# Fitting an antibody to an acidic helix and its neighboring loops

How do you bind a surface where carboxylates sit among hydrophobic side chains, with an arginine on a nearby loop? Covering the greasy parts risks stripping water from charged groups, which then need new partners. That is the problem posed by this target, a dinitrogenase iron-molybdenum cofactor biosynthesis domain-containing protein from Clostridia.

Target sequence: MKIAVATDGKTLTSRVAGEFTQCTHLLIVDMETMAFEAFEHDRVRDEEGLALAQLVVRHDCEALITGRIEGEPFELLAAEQITRYYGAGYTAAEALDLMEKLQLEIICDYEGSPDHLHGLSCEGACEGVEH

Starting antibody Fv: VH: QVQLVQSGAEVKKPGSSVKVSCKASGYTSRGSLLHWVRQAPGQGLEWIGYILPLNGETEYNQKFKDKATITADESTNTAYMELSSLRSEDTAVYYCARGTGPLEYWGQGTLVTVSS VL: DIQMTQSPSTLSASVGDRVTITCSASSSINLLHWYQQKPGKAPKLLIYTVSNLASGVPARFSGSGSGTEFTLTISSLQPDDFATYYCHQSFSYPQTFGQGTKVEVK

Predicted starting complex, target first:
């Protein structure tokens, strides 16, 4: 099972990014081993975070831990049934632990979202994690 | 069901160092951080820093960066904090605490007294 | 650094009183916790993440607030509740505590 974490650095003690588009790295963590890969985020070329969200999809991640996420990245991940967890204020290691304990809040919507996304934004969270 | 047991009280002279231990027993998650917090006599709580026992990574309050060194030995489930160049104002109870966000589990505290 | 300021510093109360302690942060936070400490003992977690009761904590304790203003409430003070209370933020580094509120017998 792979989990993505948007972070302000390349290690498990890096802080979860407060805003998805402003993260400096994406960690892709294998939850069985805690091995991970860190990918640099080119914030200048990927201002809206869509390339980063596509990276999450391409790695078959079941969830993303991040701070605030909006717009196309949110919509892509919701449509792909990749659960978004709010982890701002924690290190990546702490947030992964809380996610496993079902103690992170799920990002079900964002301010200004189209009405047609409300049901999709909670996909997987209300039904549990699909394998 | 985590228990944290700290080493015993220490009396030290100014200029010396002390190493306080904190042994964990019971289940802890791999993402849980081990923190050190101090309390000077009659005073409030101050956060010193933490270690992630999984990989040894640390974070420090800048106030204590040159005073405290936090380490861990995963094989014995024991964390350590060394205080260097001790001064009388370093006299305090030092707690280890463990949690993910909130500090859910606390050691009993270790009194370090620095006197000439 | 985020400064945490508690009010009052000391509070005299009787068994059965409703007790309210406030904690103000110098900037907006969302990871605020409350601890109880008795003399000679380690702090004990009461409330985590603003309003969640920790395991084994009596229902007379509650927490509320958002942004920069947070409140710990004891609905009906019991003899066991005379202690010092601390707020704590884990949102920003360095992590910081309020200066404490001592609740003592009137």
């Amino acid at each position: 099972m792979k989990i993505a974490v948007a972070t302000d650095g390349k290690t498990l003690t890096s802080r979860v990014a407060g805003e998805f588009t402003q993260c400096t790295h994406l960690l892709i963590v294998d939850m069985e081993t805690m091995a991970f890969e860190a990918f640099e985020h080119d914030r200048v070329r990927d201002e809206e975070g869509l390339a980063l969200a596509q990276l999450v999809v391409r790695h078959d991640c079941e969830a993303l831990i991040t701070g605030r996420i909006e717009g196309e990245p949110f919509e892509l991940l919701a449509a792909e049934q990749i659960t978004r967890y709010y982890g701002a204020g924690y290190t990546a290691a702490e947030a992964l632990d809380l996610m496993e304990k079902l103690q992170l809040e799920i990002i079900c919507d964002y301010e200004g979202s189209p009405d047609h996304l409300h049901g999709l934004s909670c996909e997987g969270a209300c039904e549990g994690v699909e394998h | 069901q985590v228990q944290l047991v700290q080493s015993g009280a220490e009396v030290k002279k100014p200029g010396s160092s002390v190493k306080v231990s904190c042994k964990a027993s019971g289940y802890t998650s791999r993402g849980s951080l081990l923190h050190w917090v101090r309390q000077a006599p009659g005073q409030g709580l101050e956060w010193i820093g933490y270690i992630l026992p999984l990989n040894g990574e640390t974070e420090y309050n800048q106030k204590f960066k040159d005073k405290a060194t936090i380490t861990a030995d995963e094989s014995t489930n024991t964390a350590y904090m060394e205080l260097s160049s001790l001064r009388s104002e370093d006299t305090a109870v030092y707690y280890c605490a463990r949690g993910t966000g909130p500090l859910e589990y606390w050691g009993q505290g270790t009194l370090v007294t620095v006197s000439s | 650094d985020i400064q945490m300021t508690q009010s009052p510093s000391t509070l005299s109360a009787s068994v059965g009183d409703r007790v309210t302690i406030t904690c103000s942060a110098s900037s907006s936070i969302n990871l605020l916790h409350w601890y109880q400490q008795k003399p000679g003992k380690a702090p004990k977690l009461l409330i985590y993440t603003v309003s969640n009761l920790a395991s084994g904590v009596p229902a007379r304790f509650s927490g509320s607030g958002s942004g920069t203003e947070f409140t710990l409430t004891i609905s009906s003070l019991q003899p066991d509740d005379f202690a010092t209370y601390y707020c704590h933020q884990s949102f920003s580094y360095p992590q910081t505590f309020g200066q404490g509120t001592k609740v003592e017998v009137k």

All structures and binding outcomes here are predictions, with no experiment behind them. H: and L: mark heavy- and light-chain residues, numbered sequentially along each chain, while unprefixed residues belong to the target. Each design is compared with the parent, meaning the best design so far.

## The helix face and CDR-L3

Taken together, H:Leu33 to Gly and H:Thr100 to Arg are predicted to strongly disfavor binding. In the parent, H:Leu33 of CDR-H1 rests against Glu94, and H:Thr100 of CDR-H3 lies across Glu94, Asp97 and Leu98. The variant cannot be placed reliably on the target. Glycine may leave a gap and arginine may crowd the helix, but their effects cannot be separated.

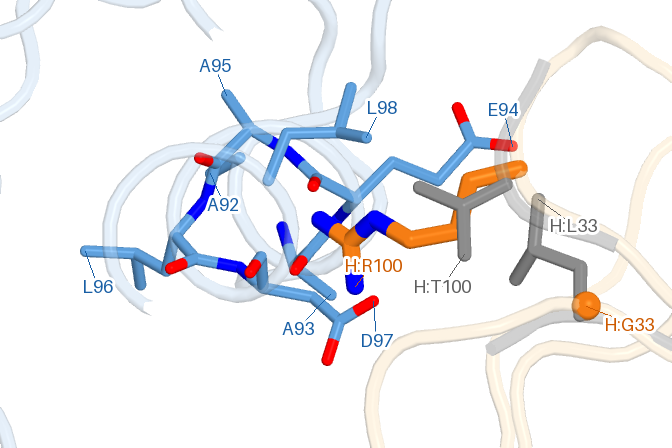
H:Leu33 to Gly and H:Thr100 to Arg, overlaid on the parent's pose near Glu94, Asp97 and Leu98, with old side chains gray, new ones orange and target residues blue. Each close-up shows one of several predicted models, with close polar atoms joined by dashes; the description keeps to bonds found in a majority of the models.

For L:Pro94 to Glu, the result is a large predicted gain in binding, and this design becomes the parent. Neither residue holds a lasting target contact, but its CDR-L3 neighbors gain hydrogen bonds: the L:Ser90 backbone to Arg15, and L:Tyr93 to Asp8, against which it also packs. Removing proline's backbone constraint plausibly lets the loop settle onto the target.

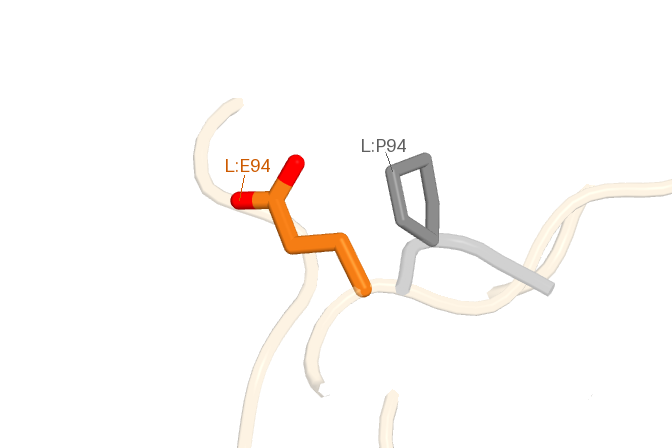
L:Pro94 to Glu, with no target residue near enough to show.

## CDR-H2 and the surrounding contacts

Relative to the parent, H:Leu52 to Phe is expected to disfavor complex formation. The ring keeps leucine's contacts with Thr13 and Ala93 and adds Leu12, but H:Glu57 loses its hydrogen bond to the Leu12 backbone. The extra bulk may disturb a polar neighbor worth more than the added packing.

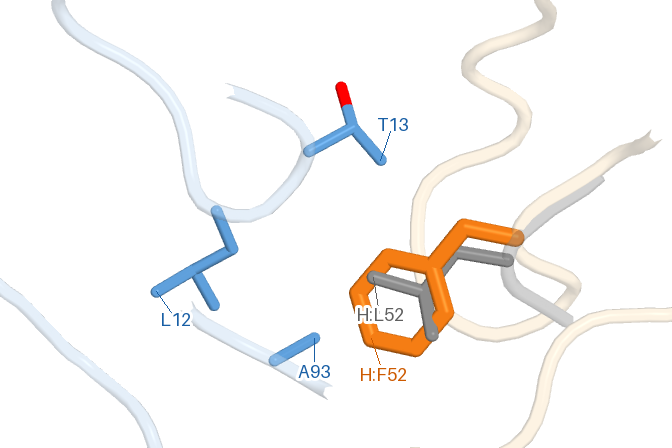
H:Leu52 to Phe beside Leu12, Thr13 and Ala93.

H:Leu52 to Tyr with L:Tyr93 to Phe sharply reduces modelled affinity. At H:52, contact shifts from Thr13 to Leu12 while Ala93 is retained. L:Tyr93 hydrogen-bonds to Asp8 and the Arg15 backbone and packs against both residues and Ser14, whereas phenylalanine only grazes Arg15. The hydroxyl probably anchors the ring, though either mutation could contribute to the loss.

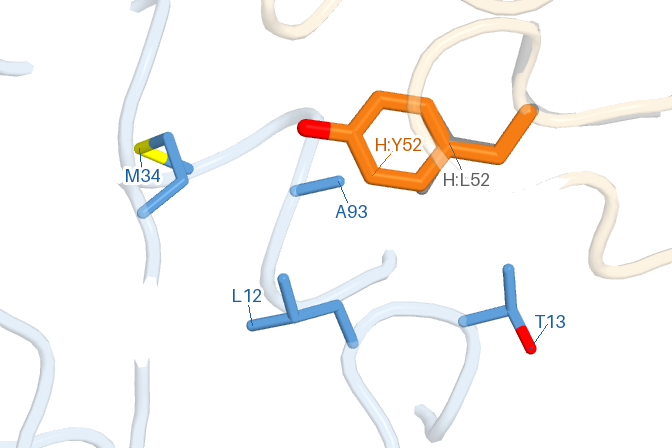
H:Leu52 to Tyr among Leu12, Thr13, Met34 and Ala93.

As a pair, H:Leu52 to His and H:Gly99 to Arg are computed to disfavor binding heavily. No dependable complex emerges to inspect. Histidine brings polarity to leucine's spot against Thr13 and Ala93. Arginine could complement Glu94, which H:Gly99 just brushes, but may lack room.

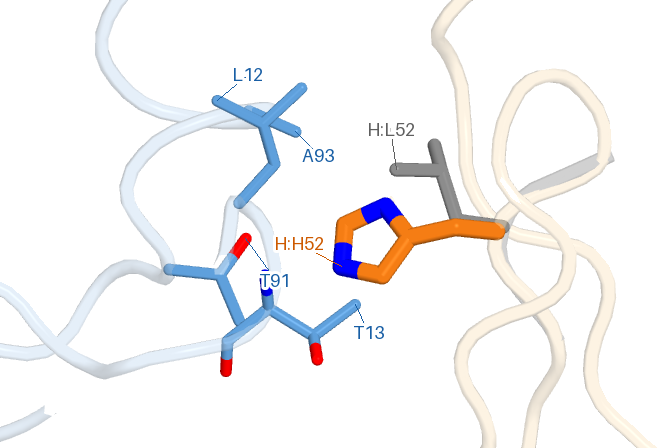
H:Leu52 to His, overlaid on the parent's pose near Leu12, Thr13 and Ala93.

## CDR-H1 and CDR-L1

With H:Leu33 to Phe and L:Leu31 to Pro, predicted binding falls far below the parent's. These leucines cover Glu94 and the Gly89–Tyr90 stretch, respectively. The variant's placement is uncertain, so a crowded ring and a proline-distorted CDR-L1 are only possible explanations.

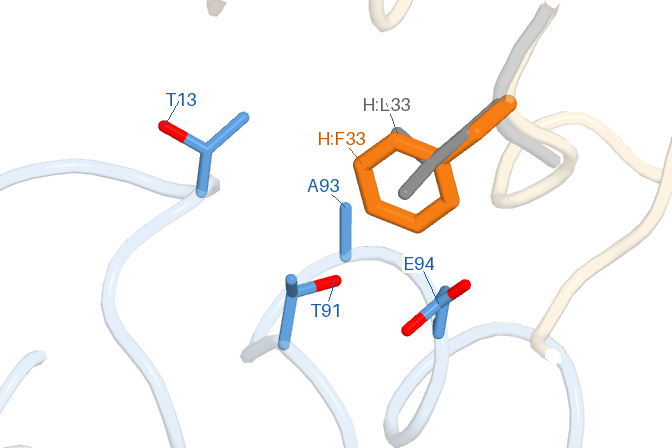
H:Leu33 to Phe, overlaid on the parent's pose near Thr91, Ala93 and Glu94.

Against the parent, H:Arg30 to Tyr plus H:Leu33 to Thr strongly disfavors the modelled complex. Tyrosine keeps Met34 and reaches Leu96 and Asp97, but gives up arginine's bond to the Met31 backbone and trades the Glu100 salt bridge for a hydrogen bond. Threonine scarcely reaches Glu94, which also loses its bond to the H:Gly101 backbone. A new bond from L:Asn30 to the Ala88 backbone apparently cannot compensate.

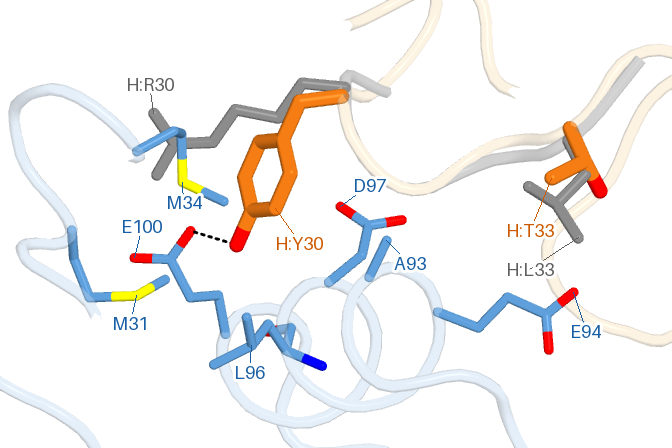
H:Arg30 to Tyr and H:Leu33 to Thr, with Met31, Met34, Glu94 and Glu100.

## The threonine-rich loop and the helix

Combining H:Leu52 to Ser with H:Thr100 to Asn greatly reduces predicted affinity. There is no trustworthy bound structure. Serine may be too small to cover Thr13 and Ala93, while asparagine lacks the threonine methyl group that may suit the patch around Leu98.

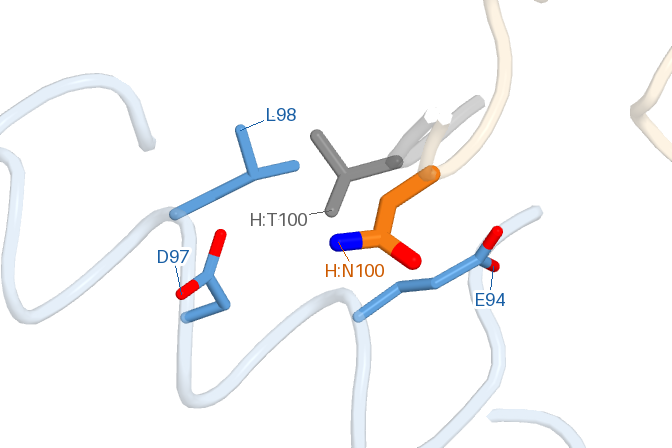
H:Thr100 to Asn, overlaid on the parent's pose near Glu94, Asp97 and Leu98.

On its own, H:Glu57 to Thr is predicted to disfavor binding. This CDR-H2 glutamate hydrogen-bonds to the Thr11 and Thr13 side chains and to the Leu12 and Thr13 backbone. Threonine retains only packing against Thr13, presumably because a short, neutral side chain cannot engage those donors as a carboxylate does.

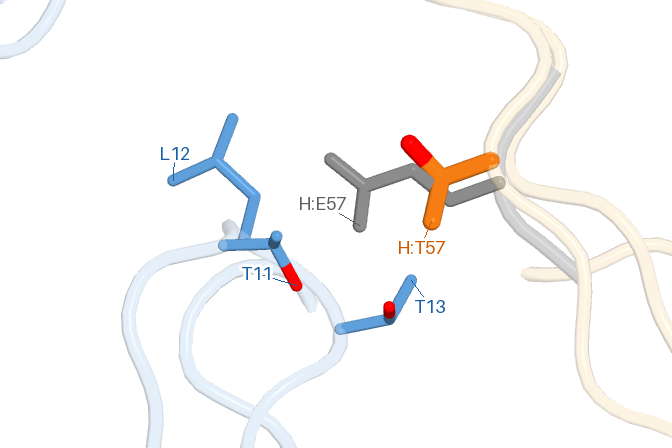
H:Glu57 to Thr beside Thr11, Leu12 and Thr13.

For H:Gly31 to Leu, computed binding improves, and the mutation is carried forward. Glycine only skims the helix, whereas leucine nestles against Met34, Ala93, Leu96 and Asp97, probably filling an unused, largely hydrophobic patch from CDR-H1. Elsewhere, H:Tyr50 now meets Thr13, and H:Thr100 hydrogen-bonds to Asp97.

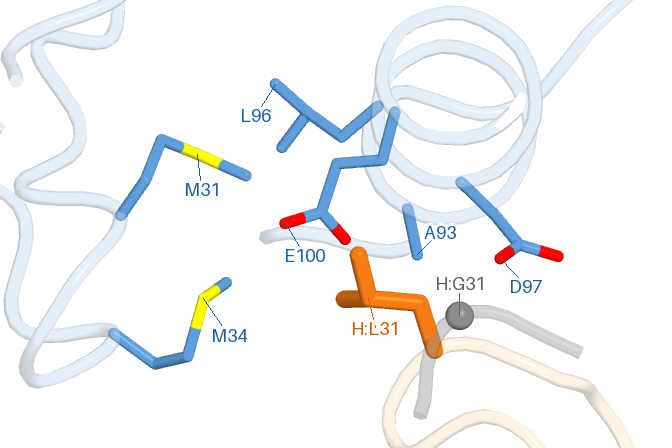
H:Gly31 to Leu among Met34, Ala93, Leu96 and Asp97.

## Across the site, from Asp97 to Arg15

Relative to this parent, H:Gly101 to Pro with L:Phe91 to Glu is expected to favor complex formation, and both are kept. Proline, having no amide hydrogen, gives up glycine's backbone bond to Glu94. L:Glu91 preserves the Gly89 contact, and its backbone restores a bond to Arg15 seen in the starting design. A stiffer CDR-H3 or negative charge near Arg15 could help, but neither mutation is tested alone.

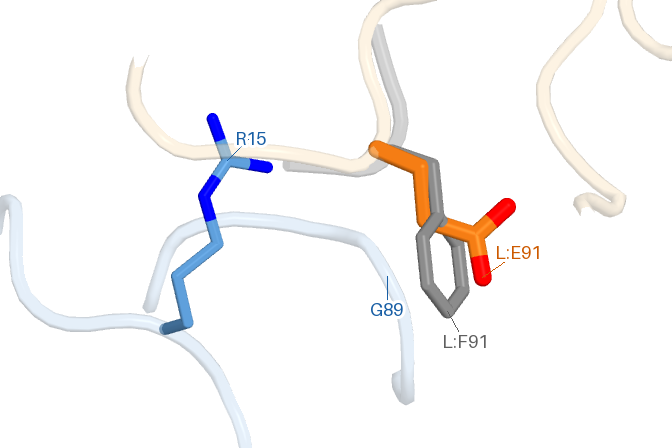
L:Phe91 to Glu beside Arg15 and Gly89.

H:Ser32 to Arg is modelled as a strongly affinity-reducing mutation. Serine lightly touches Asp97, and the arginine variant yields no convincing binding arrangement. Despite the nearby acid, this CDR-H1 position may not accommodate so long a side chain.

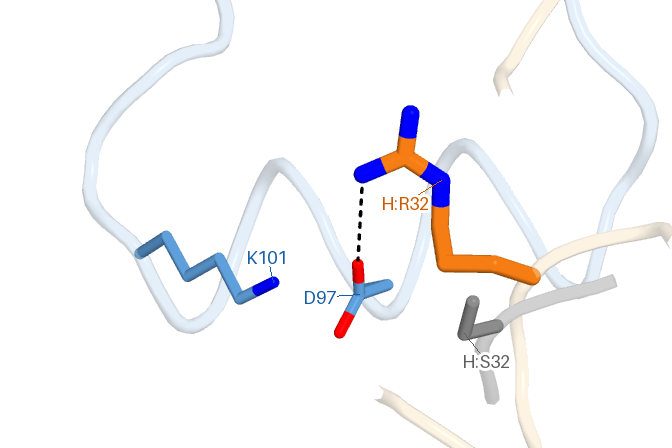
H:Ser32 to Arg near Asp97 and Lys101.

Together, H:Thr100 to Arg and L:Tyr93 to Phe are predicted to disfavor binding severely. Arginine keeps Leu98 and hydrogen-bonds to Gln103, but abandons threonine's contacts with Glu94, Asp97 and Lys101. Phenylalanine again loses tyrosine's network, and the L:Ser92 backbone releases Arg15. Both sites lose interactions, so the cost may be shared.

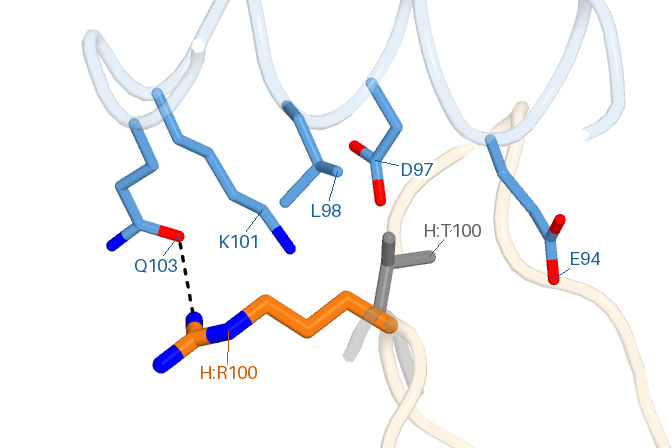
H:Thr100 to Arg with Glu94, Asp97, Leu98, Lys101 and Gln103.

For L:Gln95 to Glu, predicted binding is about level with the parent, which stays unchanged. A glancing contact with Arg15 becomes a salt bridge, and H:Tyr50 also gains a hydrogen bond to that arginine. These contacts do not explain the tie, though the cost of desolvating the charges may offset them.

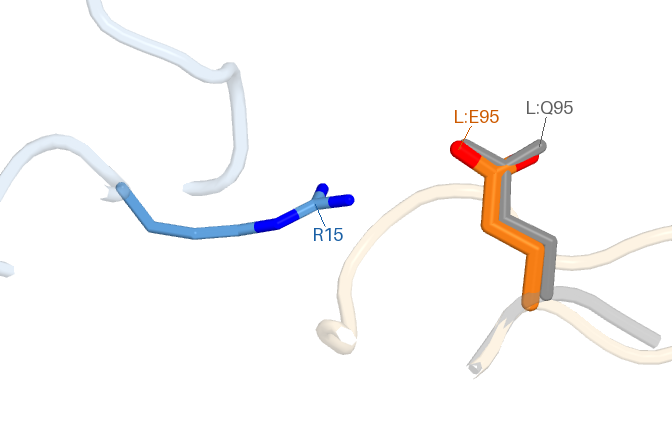
L:Gln95 to Glu beside Arg15.

Compared with the parent, L:Ser90 to Glu is expected to disfavor complex formation. The backbone bond to Arg15 survives, but the new carboxylate sits near Glu94, and L:Tyr93 loses packing against Asp8 and Ser14. Repulsion and lost packing probably outweigh new hydrogen bonds from H:Glu57 to Thr11 and L:Thr49 to Tyr90.

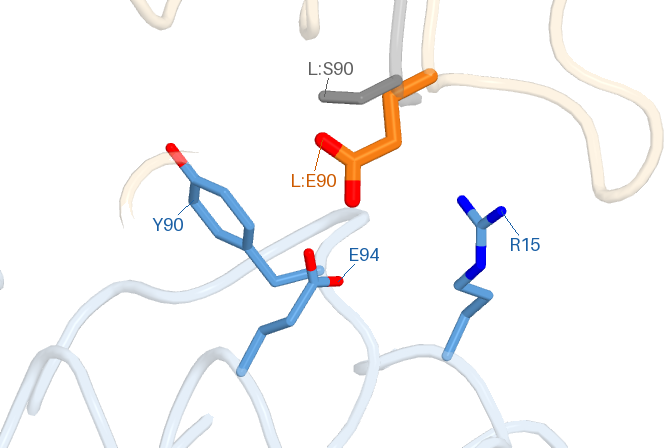
L:Ser90 to Glu near Arg15, Tyr90 and Glu94.

## What this surface wants

The best design overall carries H:Gly31 to Leu, H:Gly101 to Pro, L:Phe91 to Glu and L:Pro94 to Glu. Its interface is confidently modelled, and its predicted binding is far better than the starting Fv's.

Final sequence: VH: QVQLVQSGAEVKKPGSSVKVSCKASGYTSRLSLLHWVRQAPGQGLEWIGYILPLNGETEYNQKFKDKATITADESTNTAYMELSSLRSEDTAVYYCARGTPPLEYWGQGTLVTVSS VL: DIQMTQSPSTLSASVGDRVTITCSASSSINLLHWYQQKPGKAPKLLIYTVSNLASGVPARFSGSGSGTEFTLTISSLQPDDFATYYCHQSESYEQTFGQGTKVEVK

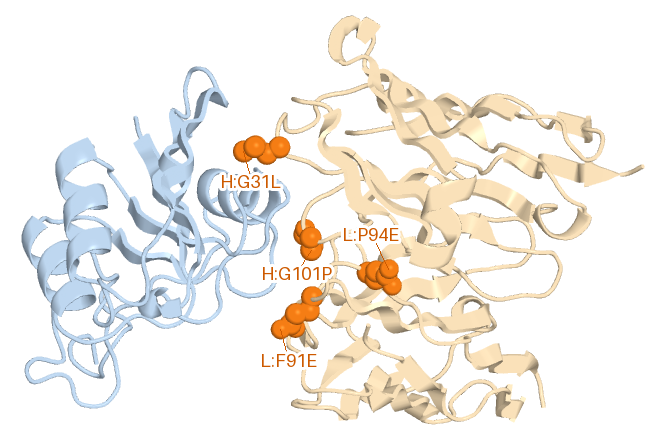
The final complex, with the target pale blue, the binder pale orange and mutated side chains as orange spheres.

Along the helix, the predictions favor aliphatic packing from leucines at H:31, H:33 and H:52, a compact hydrogen-bonding threonine at H:100, and H:Arg30 paired with Glu100. On the loop from Asp8 to Arg15, they favor the H:Glu57 carboxylate, the L:Tyr93 hydroxyl, and backbone bonds to Arg15 from L:90 through L:92, with glutamate preferred over proline at L:94. The preferences at H:30, H:33, H:100 and L:93 are less certain because they rest on paired mutations.

The predictions argue against an aromatic ring at H:52, a short neutral residue at H:57 and an acid at L:90. They also discourage adding arginine simply because the helix is acidic: every design placing one at H:32, H:99 or H:100 fares far worse, although only H:32 is tested alone.